The target is a SnoaL-like domain protein. Its binding site combines an oily helical patch with a helical stretch rich in positive charge, plus nearby loops.

Target sequence: MMVKEAENLENQENLELFCNEWLNAWTGNKPKNLIDFYADDTYYRDPANSEGINGCEHLLNYFEKLLKRNPNWKWELIELFPTEKGFNFKWKSTIPIGTEQIIEYGMDIVELEPSNKRKIKRNEVYFDRTQFFSTLKKKM

The starting design is a 68-residue helical minibinder: NSNDFRSARDRKFETDYEAMLDEVDEAKDLDEVRAEVRKFLRDNGRETPKAFNFVYAIAKEDFNRMRQ

Here is the predicted structure of the unmutated complex.
């Protein structure tokens, strides 16, 4: 029991450490830092790219646009769920909108490269933009 | 069905907003930024001084980031 609990805690802590380092790269305009977390043949999708983006070259191009537009979004790990191939996690984002900010929550699927657990092979982001646009419309 | 029309209108608003920011990112000066903001608001039936001031502040901040 103690050995299994120590191994689970260490795995949880290691995944949370990786996730926090990765989330820090999402803040600011640092696309080359962010892309370094991804495998060369990674798959990525989010609500704006629901059909998905394949490979680091295309993904870097997307990150360059996204991070330049949104350098001040803040990301916080709320809860992480280890999986066989990586983890899923819930995040909280603090999003500036004019002189205000809103809080949004979402979740990611993350699969790590089996031969290199510091590289993301698959990343899927799930959230909606309802709160952002309702806040925007309210302030207009 | 009014819910269907409202949902389509909401999707148009969101698409138009993102397209406006894409144009703002490519704008050469603040006159072009103002024009894109006014176009977005006009195309969505929301061109008021309040809406312009709020959206322009966002667009101007985005434009300035592109110049850093």
């Amino acid at each position: 029991m103690m050995v299994k609990e120590a191994e689970n805690l260490e795995n949880q802590e290691n995944l949370e450490l990786f996730c926090n380092e990765w989330l820090n790269a999402w803040t600011g305009n640092k696309p080359k830092n962010l892309i370094d977390f991804y495998a060369d043949d990674t798959y990525y999708r989010d609500p704006a790219n629901s059909e998905g983006i394949n490979g680091c070259e295309h993904l870097l191009n997307y990150f360059e646009k996204l991070l330049k537009r949104n350098p001040n979004w803040k990301w916080e790990l709320i809860e992480l769920f280890p999986t066989e191939k990586g983890f899923n996690f819930k995040w909280k984002s603090t999003i500036p909108i004019g002189t205000e900010q809103i809080i949004e929550y979402g979740m990611d699927i993350v699969e790590l490269e089996p031969s290199n657990k510091r590289k993301i092979k698959r990343n899927e982001v799930y959230f909606d933009r309802t709160q952002f646009f309702s806040t925007l419309k309210k302030k207009m | 069905n009014s819910n269907d029309f409202r949902s389509a209108r909401d999707r148009k608003f969101e698409t138009d907003y993102e397209a406006m920011l894409d144009e703002v990112d490519e704008a050469k000066d603040l006159d072009e930024v103002r024009a894109e903001v006014r176009k977005f608001l006009r195309d969505n039936g929301r061109e008021t001084p309040k809406a312009f001031n709020f959206v322009y502040a966002i667009a101007k901040e985005d434009f300035n980031r592109m110049r850093q």

All structures and binding outcomes here come from computation, and none has been measured.

At the start, binder Phe13 and Tyr17 in helix 1 cover the oily patch around target Phe133 and Leu136. Binder acids pair with target Arg69, Arg129 and Lys137, while helix 3 stretches from target Met140 to Lys68. Each round modifies the best design so far and is compared with it.

Round 1 makes the binder substitutions Phe13Ile, Leu21Lys and Leu41Met, and predicted affinity falls. The smaller Ile13 no longer reaches target Leu136 or Met140, and Lys21 puts a positive charge beside target Arg69. Either could be costly. Met41, in helix 2, makes no lasting contact. The starting design stays.

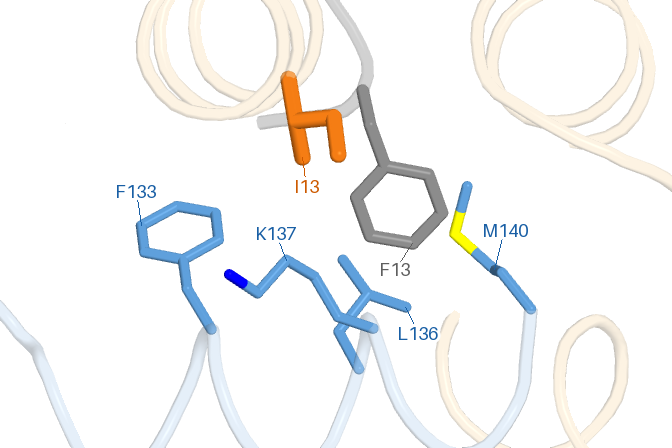
Phe13Ile with target Phe133, Leu136, Lys137 and Met140, showing the old side chain in gray, the new in orange and target residues in blue. Here and below, any dashes link polar atoms that lie close in one sampled model; the text counts only contacts that most of the models share.

Round 2 pairs Glu18Asp with Leu21Phe in helix 1, and the design ranks higher. The shorter Asp18 keeps the salt bridge to target Arg129, while Phe21 finds no stable partner, so the contacts offer little explanation. Both substitutions carry forward.

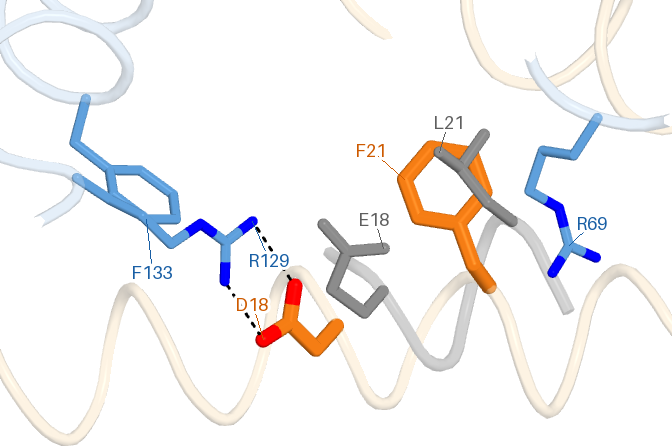
Glu18Asp and Leu21Phe with target Arg69, Arg129 and Phe133.

In round 3, Phe13Met, Glu14Val and Thr48Phe are predicted to diminish binding sharply. Met13 holds target Phe133 but lets go of Leu136, Lys137 and Met140. Val14 still meets target Phe133, and loop residue Phe48 settles against Met140, apparently without making up for the lost ring. The set is dropped.

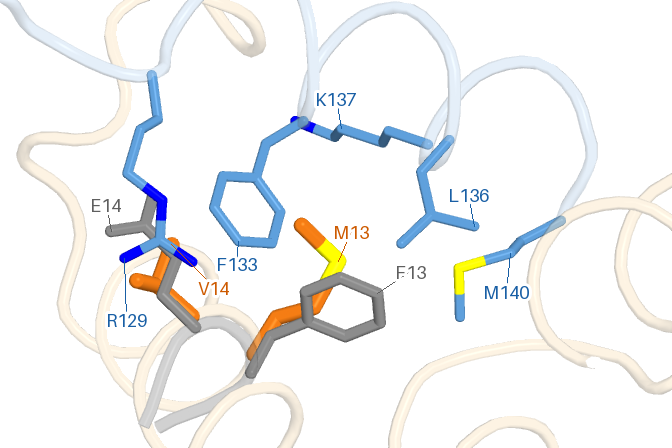
Phe13Met and Glu14Val with target Phe133, Leu136, Lys137 and Met140.

Round 4 tries Lys50Glu and Gln68Trp, which rank far lower. Position 50 in helix 3 loses touch with target Met140, and the binder's last residue loses its backbone hydrogen bond to target Lys68. Binder Asp62 also parts from target Arg69, so the damage may be partly indirect. Neither is kept.

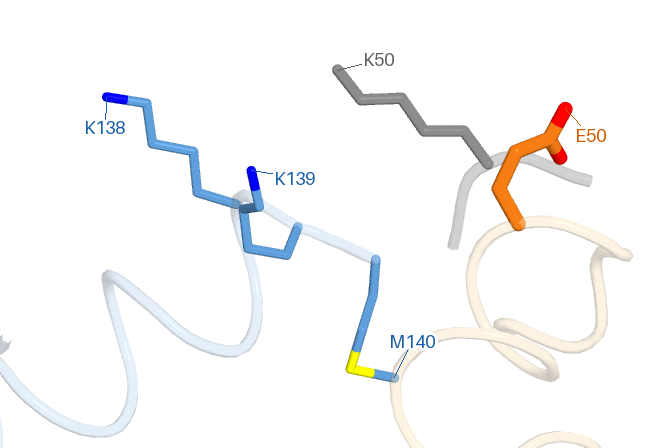
Lys50Glu with target Lys138, Lys139 and Met140.

Round 5 brings Phe21Met, Asp22Asn and Met66Gln, and predicted affinity rises. The flexible Met21 lies against target Arg69 and hydrogen-bonds to it through the binder backbone, while Asn22 only grazes it. In helix 3, Gln66 offers the backbone of target Lys65 a hydrogen bond that methionine's side chain cannot donate. Binder Glu26 gains a salt bridge to the same lysine. These links plausibly share the credit, and all three substitutions are kept.

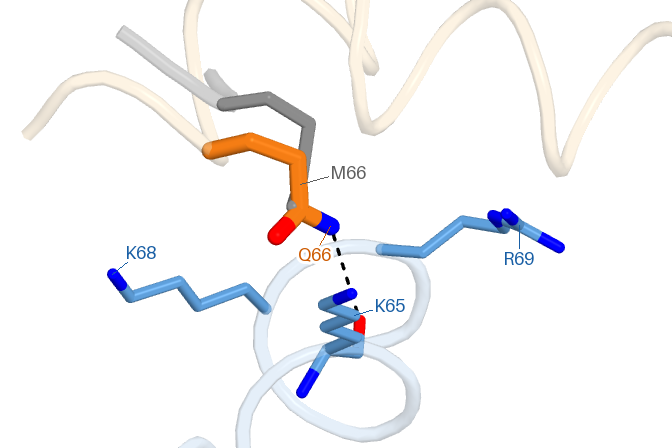
Met66Gln with target Lys65, Lys68 and Arg69.

Ser2Trp and Arg65Trp, in round 6, are expected to hurt badly. Position 2 stays off the interface. In helix 3, binder Arg65 rests against target Lys68 and Pro71 and hydrogen-bonds to the backbone of Arg69. Tryptophan retains only the Pro71 contact, suggesting that bulk cannot replace arginine's reach and polar tip. Both are discarded.

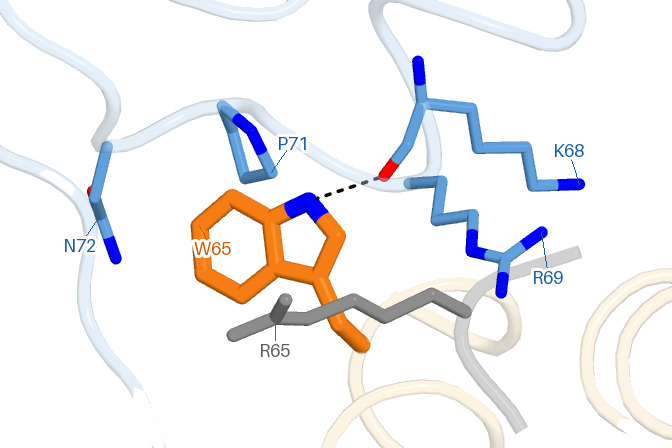
Arg65Trp with target Lys68, Arg69 and Pro71.

Round 7 combines Arg6Lys, Phe54Val and Asp62Thr, and ranks lower. Loop residue Lys6 only brushes the target. In helix 3, Val54 trades target Leu136 for Met140, and neutral Thr62 still touches target Arg69 but forfeits the salt bridge. That lost charge pair is one possible cause. The round 5 design stays.

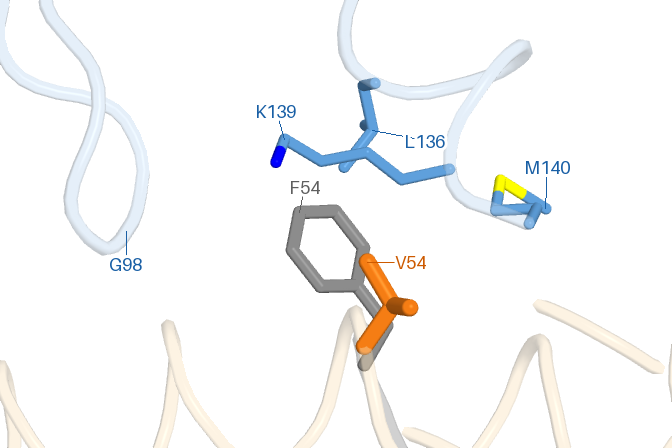
Phe54Val with target Leu136, Lys139 and Met140.

Round 8's Ser2Phe and Phe5Leu are predicted to be harmless, leaving the rank about level. Both sit in the binder's opening loop and make no lasting target contact before or after. They are not adopted.

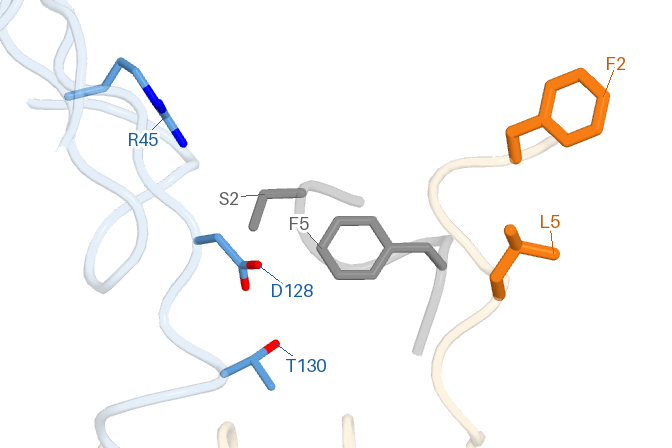
Ser2Phe and Phe5Leu with target Arg45, Asp128 and Thr130.

With Arg6Met and Arg65Gln in round 9, predicted affinity falls steeply. Position 6 remains unengaged. Gln65, like tryptophan before it, keeps target Pro71 but loses Lys68 and the hydrogen bond to Arg69's backbone. Polarity alone seems insufficient here, and the pair is dropped.

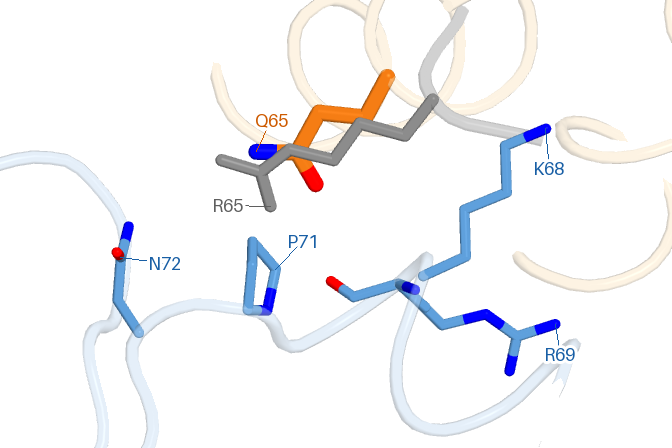
Arg65Gln with target Lys68, Arg69 and Pro71.

Round 10 introduces Arg6His, Phe13Met and Glu14Val, a set predicted to be very harmful. His6 has no stable partner, and Val14 stays against target Phe133. This time Met13 holds target Phe133, Lys137 and Met140, but it again misses Leu136. A flexible chain may cover this patch less well than a broad ring does. Nothing is kept.

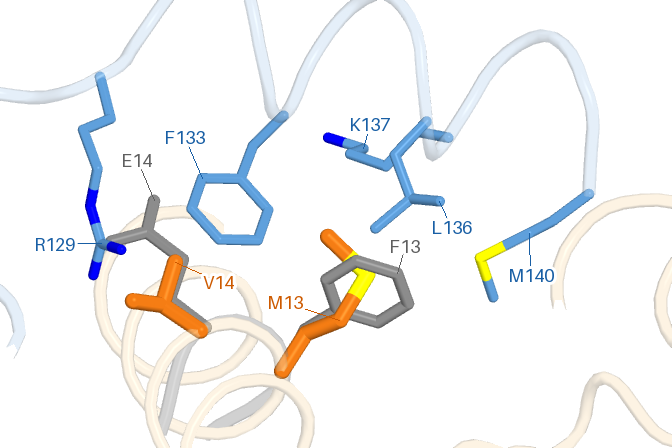
Phe13Met and Glu14Val beside target Phe133, Leu136, Lys137 and Met140.

Round 11, Arg6Phe with Tyr17Arg, ranks far lower. The complex cannot be modelled reliably, so the new contacts are unknown. Tyr17 ordinarily nestles against target Phe132, Phe133 and Leu136, an oily spot likely to be a poor home for arginine's charge. Both substitutions are set aside.

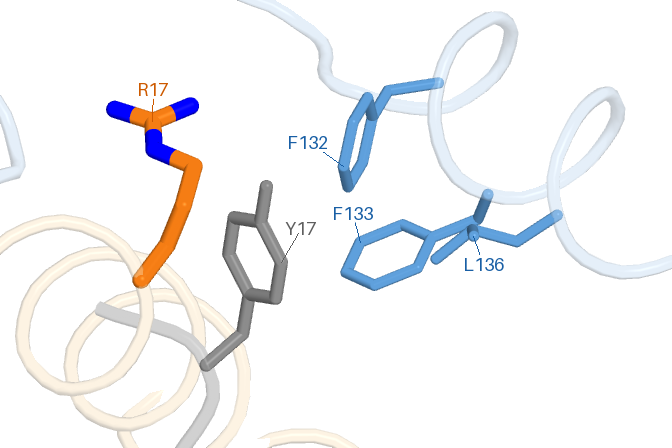
Tyr17Arg with target Phe132, Phe133 and Leu136.

In round 12, Met21Lys, Lys50Trp and Phe54Glu are predicted to diminish binding greatly. Lys21 again sets a positive charge next to target Arg69, which also loses its salt bridge to binder Asp62. Glu54 gives up the hydrophobic contact with target Leu136. Trp50 adds a hydrogen bond to the backbone of target Lys139, seemingly too little to compensate. None carries forward.

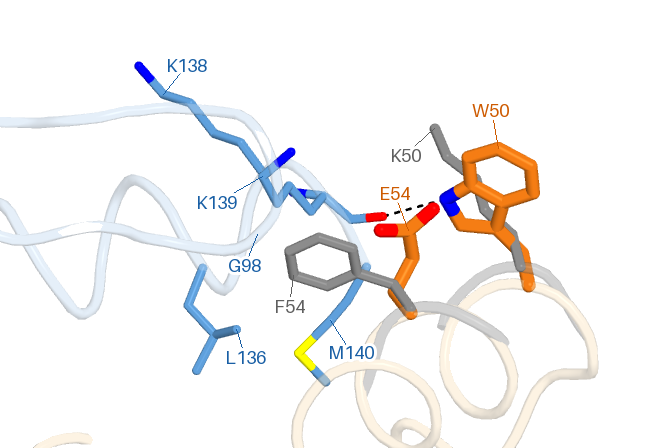
Phe54Glu and Lys50Trp with target Leu136, Lys139 and Met140.

Round 13 tests Arg6Asn, Arg46Glu and Asp62Gln, and predicted affinity falls a long way. Asn6 stays unengaged. Loop residue Glu46 removes a like-charge pairing with target Lys137, but also the packing against it. Gln62 cannot form a salt bridge with target Arg69, and binder Met21 loses its hold there too. These losses may outweigh any relief from repulsion, and the set is dropped.

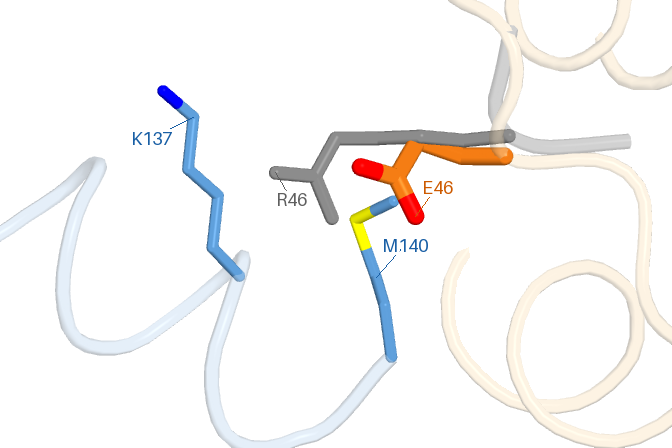
Arg46Glu with target Lys137 and Met140.

Round 14 combines Arg6Lys, Ala19Lys and Phe54Val, which are predicted to boost binding. Lys6 now forms a salt bridge with target Asp128. Lys19, in helix 1, has no regular partner, and Val54 keeps target Lys139 while releasing Leu136. Round 7 shares two of these substitutions and the same parent, so Asp62Thr looks like the liability there, although a benefit from Ala19Lys cannot be excluded. All three carry forward.

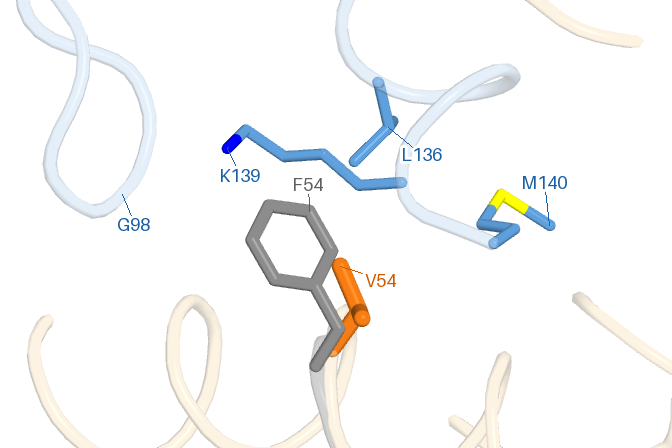
Phe54Val beside target Leu136, Lys139 and Met140.

Phe13Asp, Asp62Gln and Gln66Trp, in round 15, are expected to hurt severely. Asp13 gains a salt bridge to target Lys137 but abandons the oily patch. Gln62 again loses the charge pair with target Arg69, and Trp66 loses the hydrogen bonds to target Lys65 and Lys68. Any of these could contribute, and the round 14 design stays.

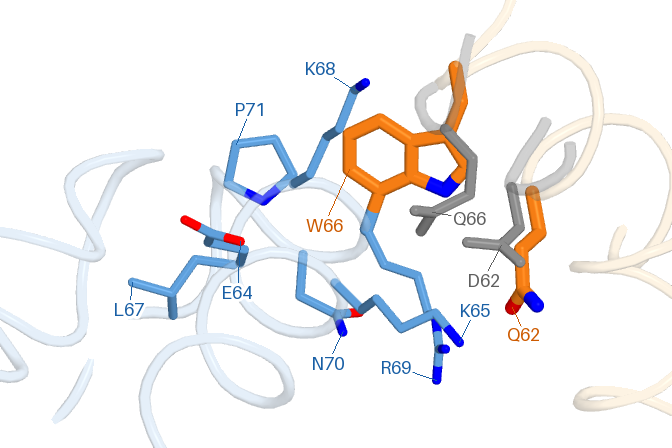
Gln66Trp and Asp62Gln with target Lys65, Lys68 and Arg69.

Round 16 makes Phe13Tyr, Leu41Phe and Asp62Thr, and ranks far lower. No trustworthy binding arrangement emerges, so explanations are tentative. Tyr13 would bring a hydroxyl to the oily patch, Phe41 adds bulk to helix 2, and Thr62 lacks the charge that pairs with target Arg69. The set is discarded.

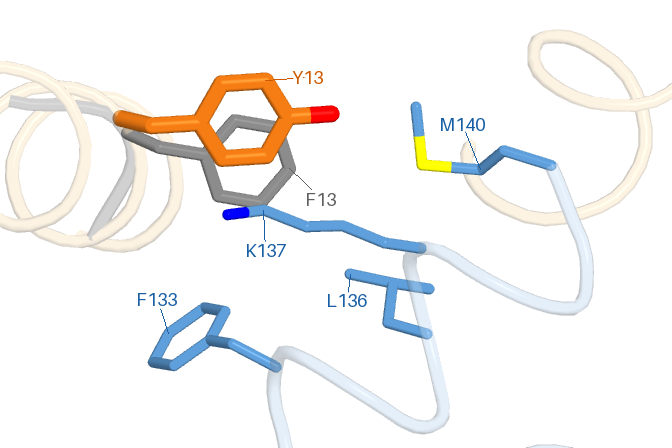
Phe13Tyr, laid onto the earlier design's pose, with target Phe133, Leu136, Lys137 and Met140.

The overall best is the round 14 design, which ranks far higher than the start and has a confidently predicted interface. It carries Arg6Lys, Glu18Asp, Ala19Lys, Leu21Met, Asp22Asn, Phe54Val and Met66Gln.

Final sequence: NSNDFKSARDRKFETDYDKMMNEVDEAKDLDEVRAEVRKFLRDNGRETPKAFNVVYAIAKEDFNRQRQ

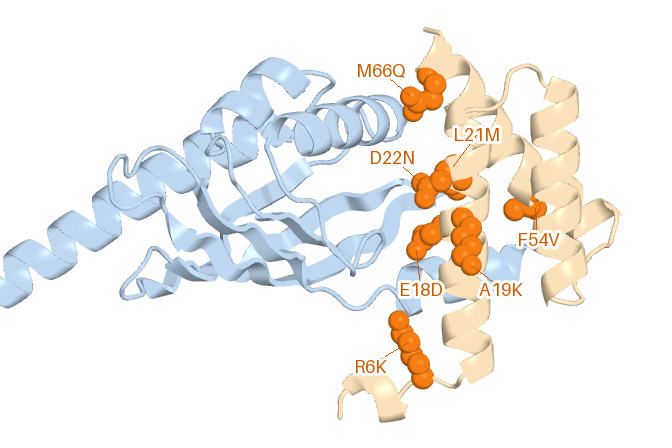
The whole final complex, with the target in pale blue, the binder in pale orange and side chains that differ from the start as orange spheres.

What does this target want from a binder? Since the substitutions come in groups, lessons about single positions are inferences. On the oily patch, the predictions favor the original aromatics: binder Phe13 across target Phe133, Leu136, Lys137 and Met140, and Tyr17 against target Phe132, Phe133 and Leu136. Nearby, binder position 54 can manage with a small hydrophobic valine.

Around target Arg69, they favor a flexible, uncharged Met21, an acidic Asp62 for the salt bridge, and Arg65 and Gln66 for hydrogen bonds to the target backbone. Charge pairs round out the interface, including binder Lys6 with target Asp128, Asp10 with Lys137, Asp18 with Arg129 and Glu26 with Lys65.

The predictions disfavor designs that replace binder Phe13 or Arg65, put a charge at position 17 or a lysine at 21, neutralize Asp62, or place glutamate at 46, 50 or 54. Even on so positive a site, an added acid appears to be a poor trade for close packing.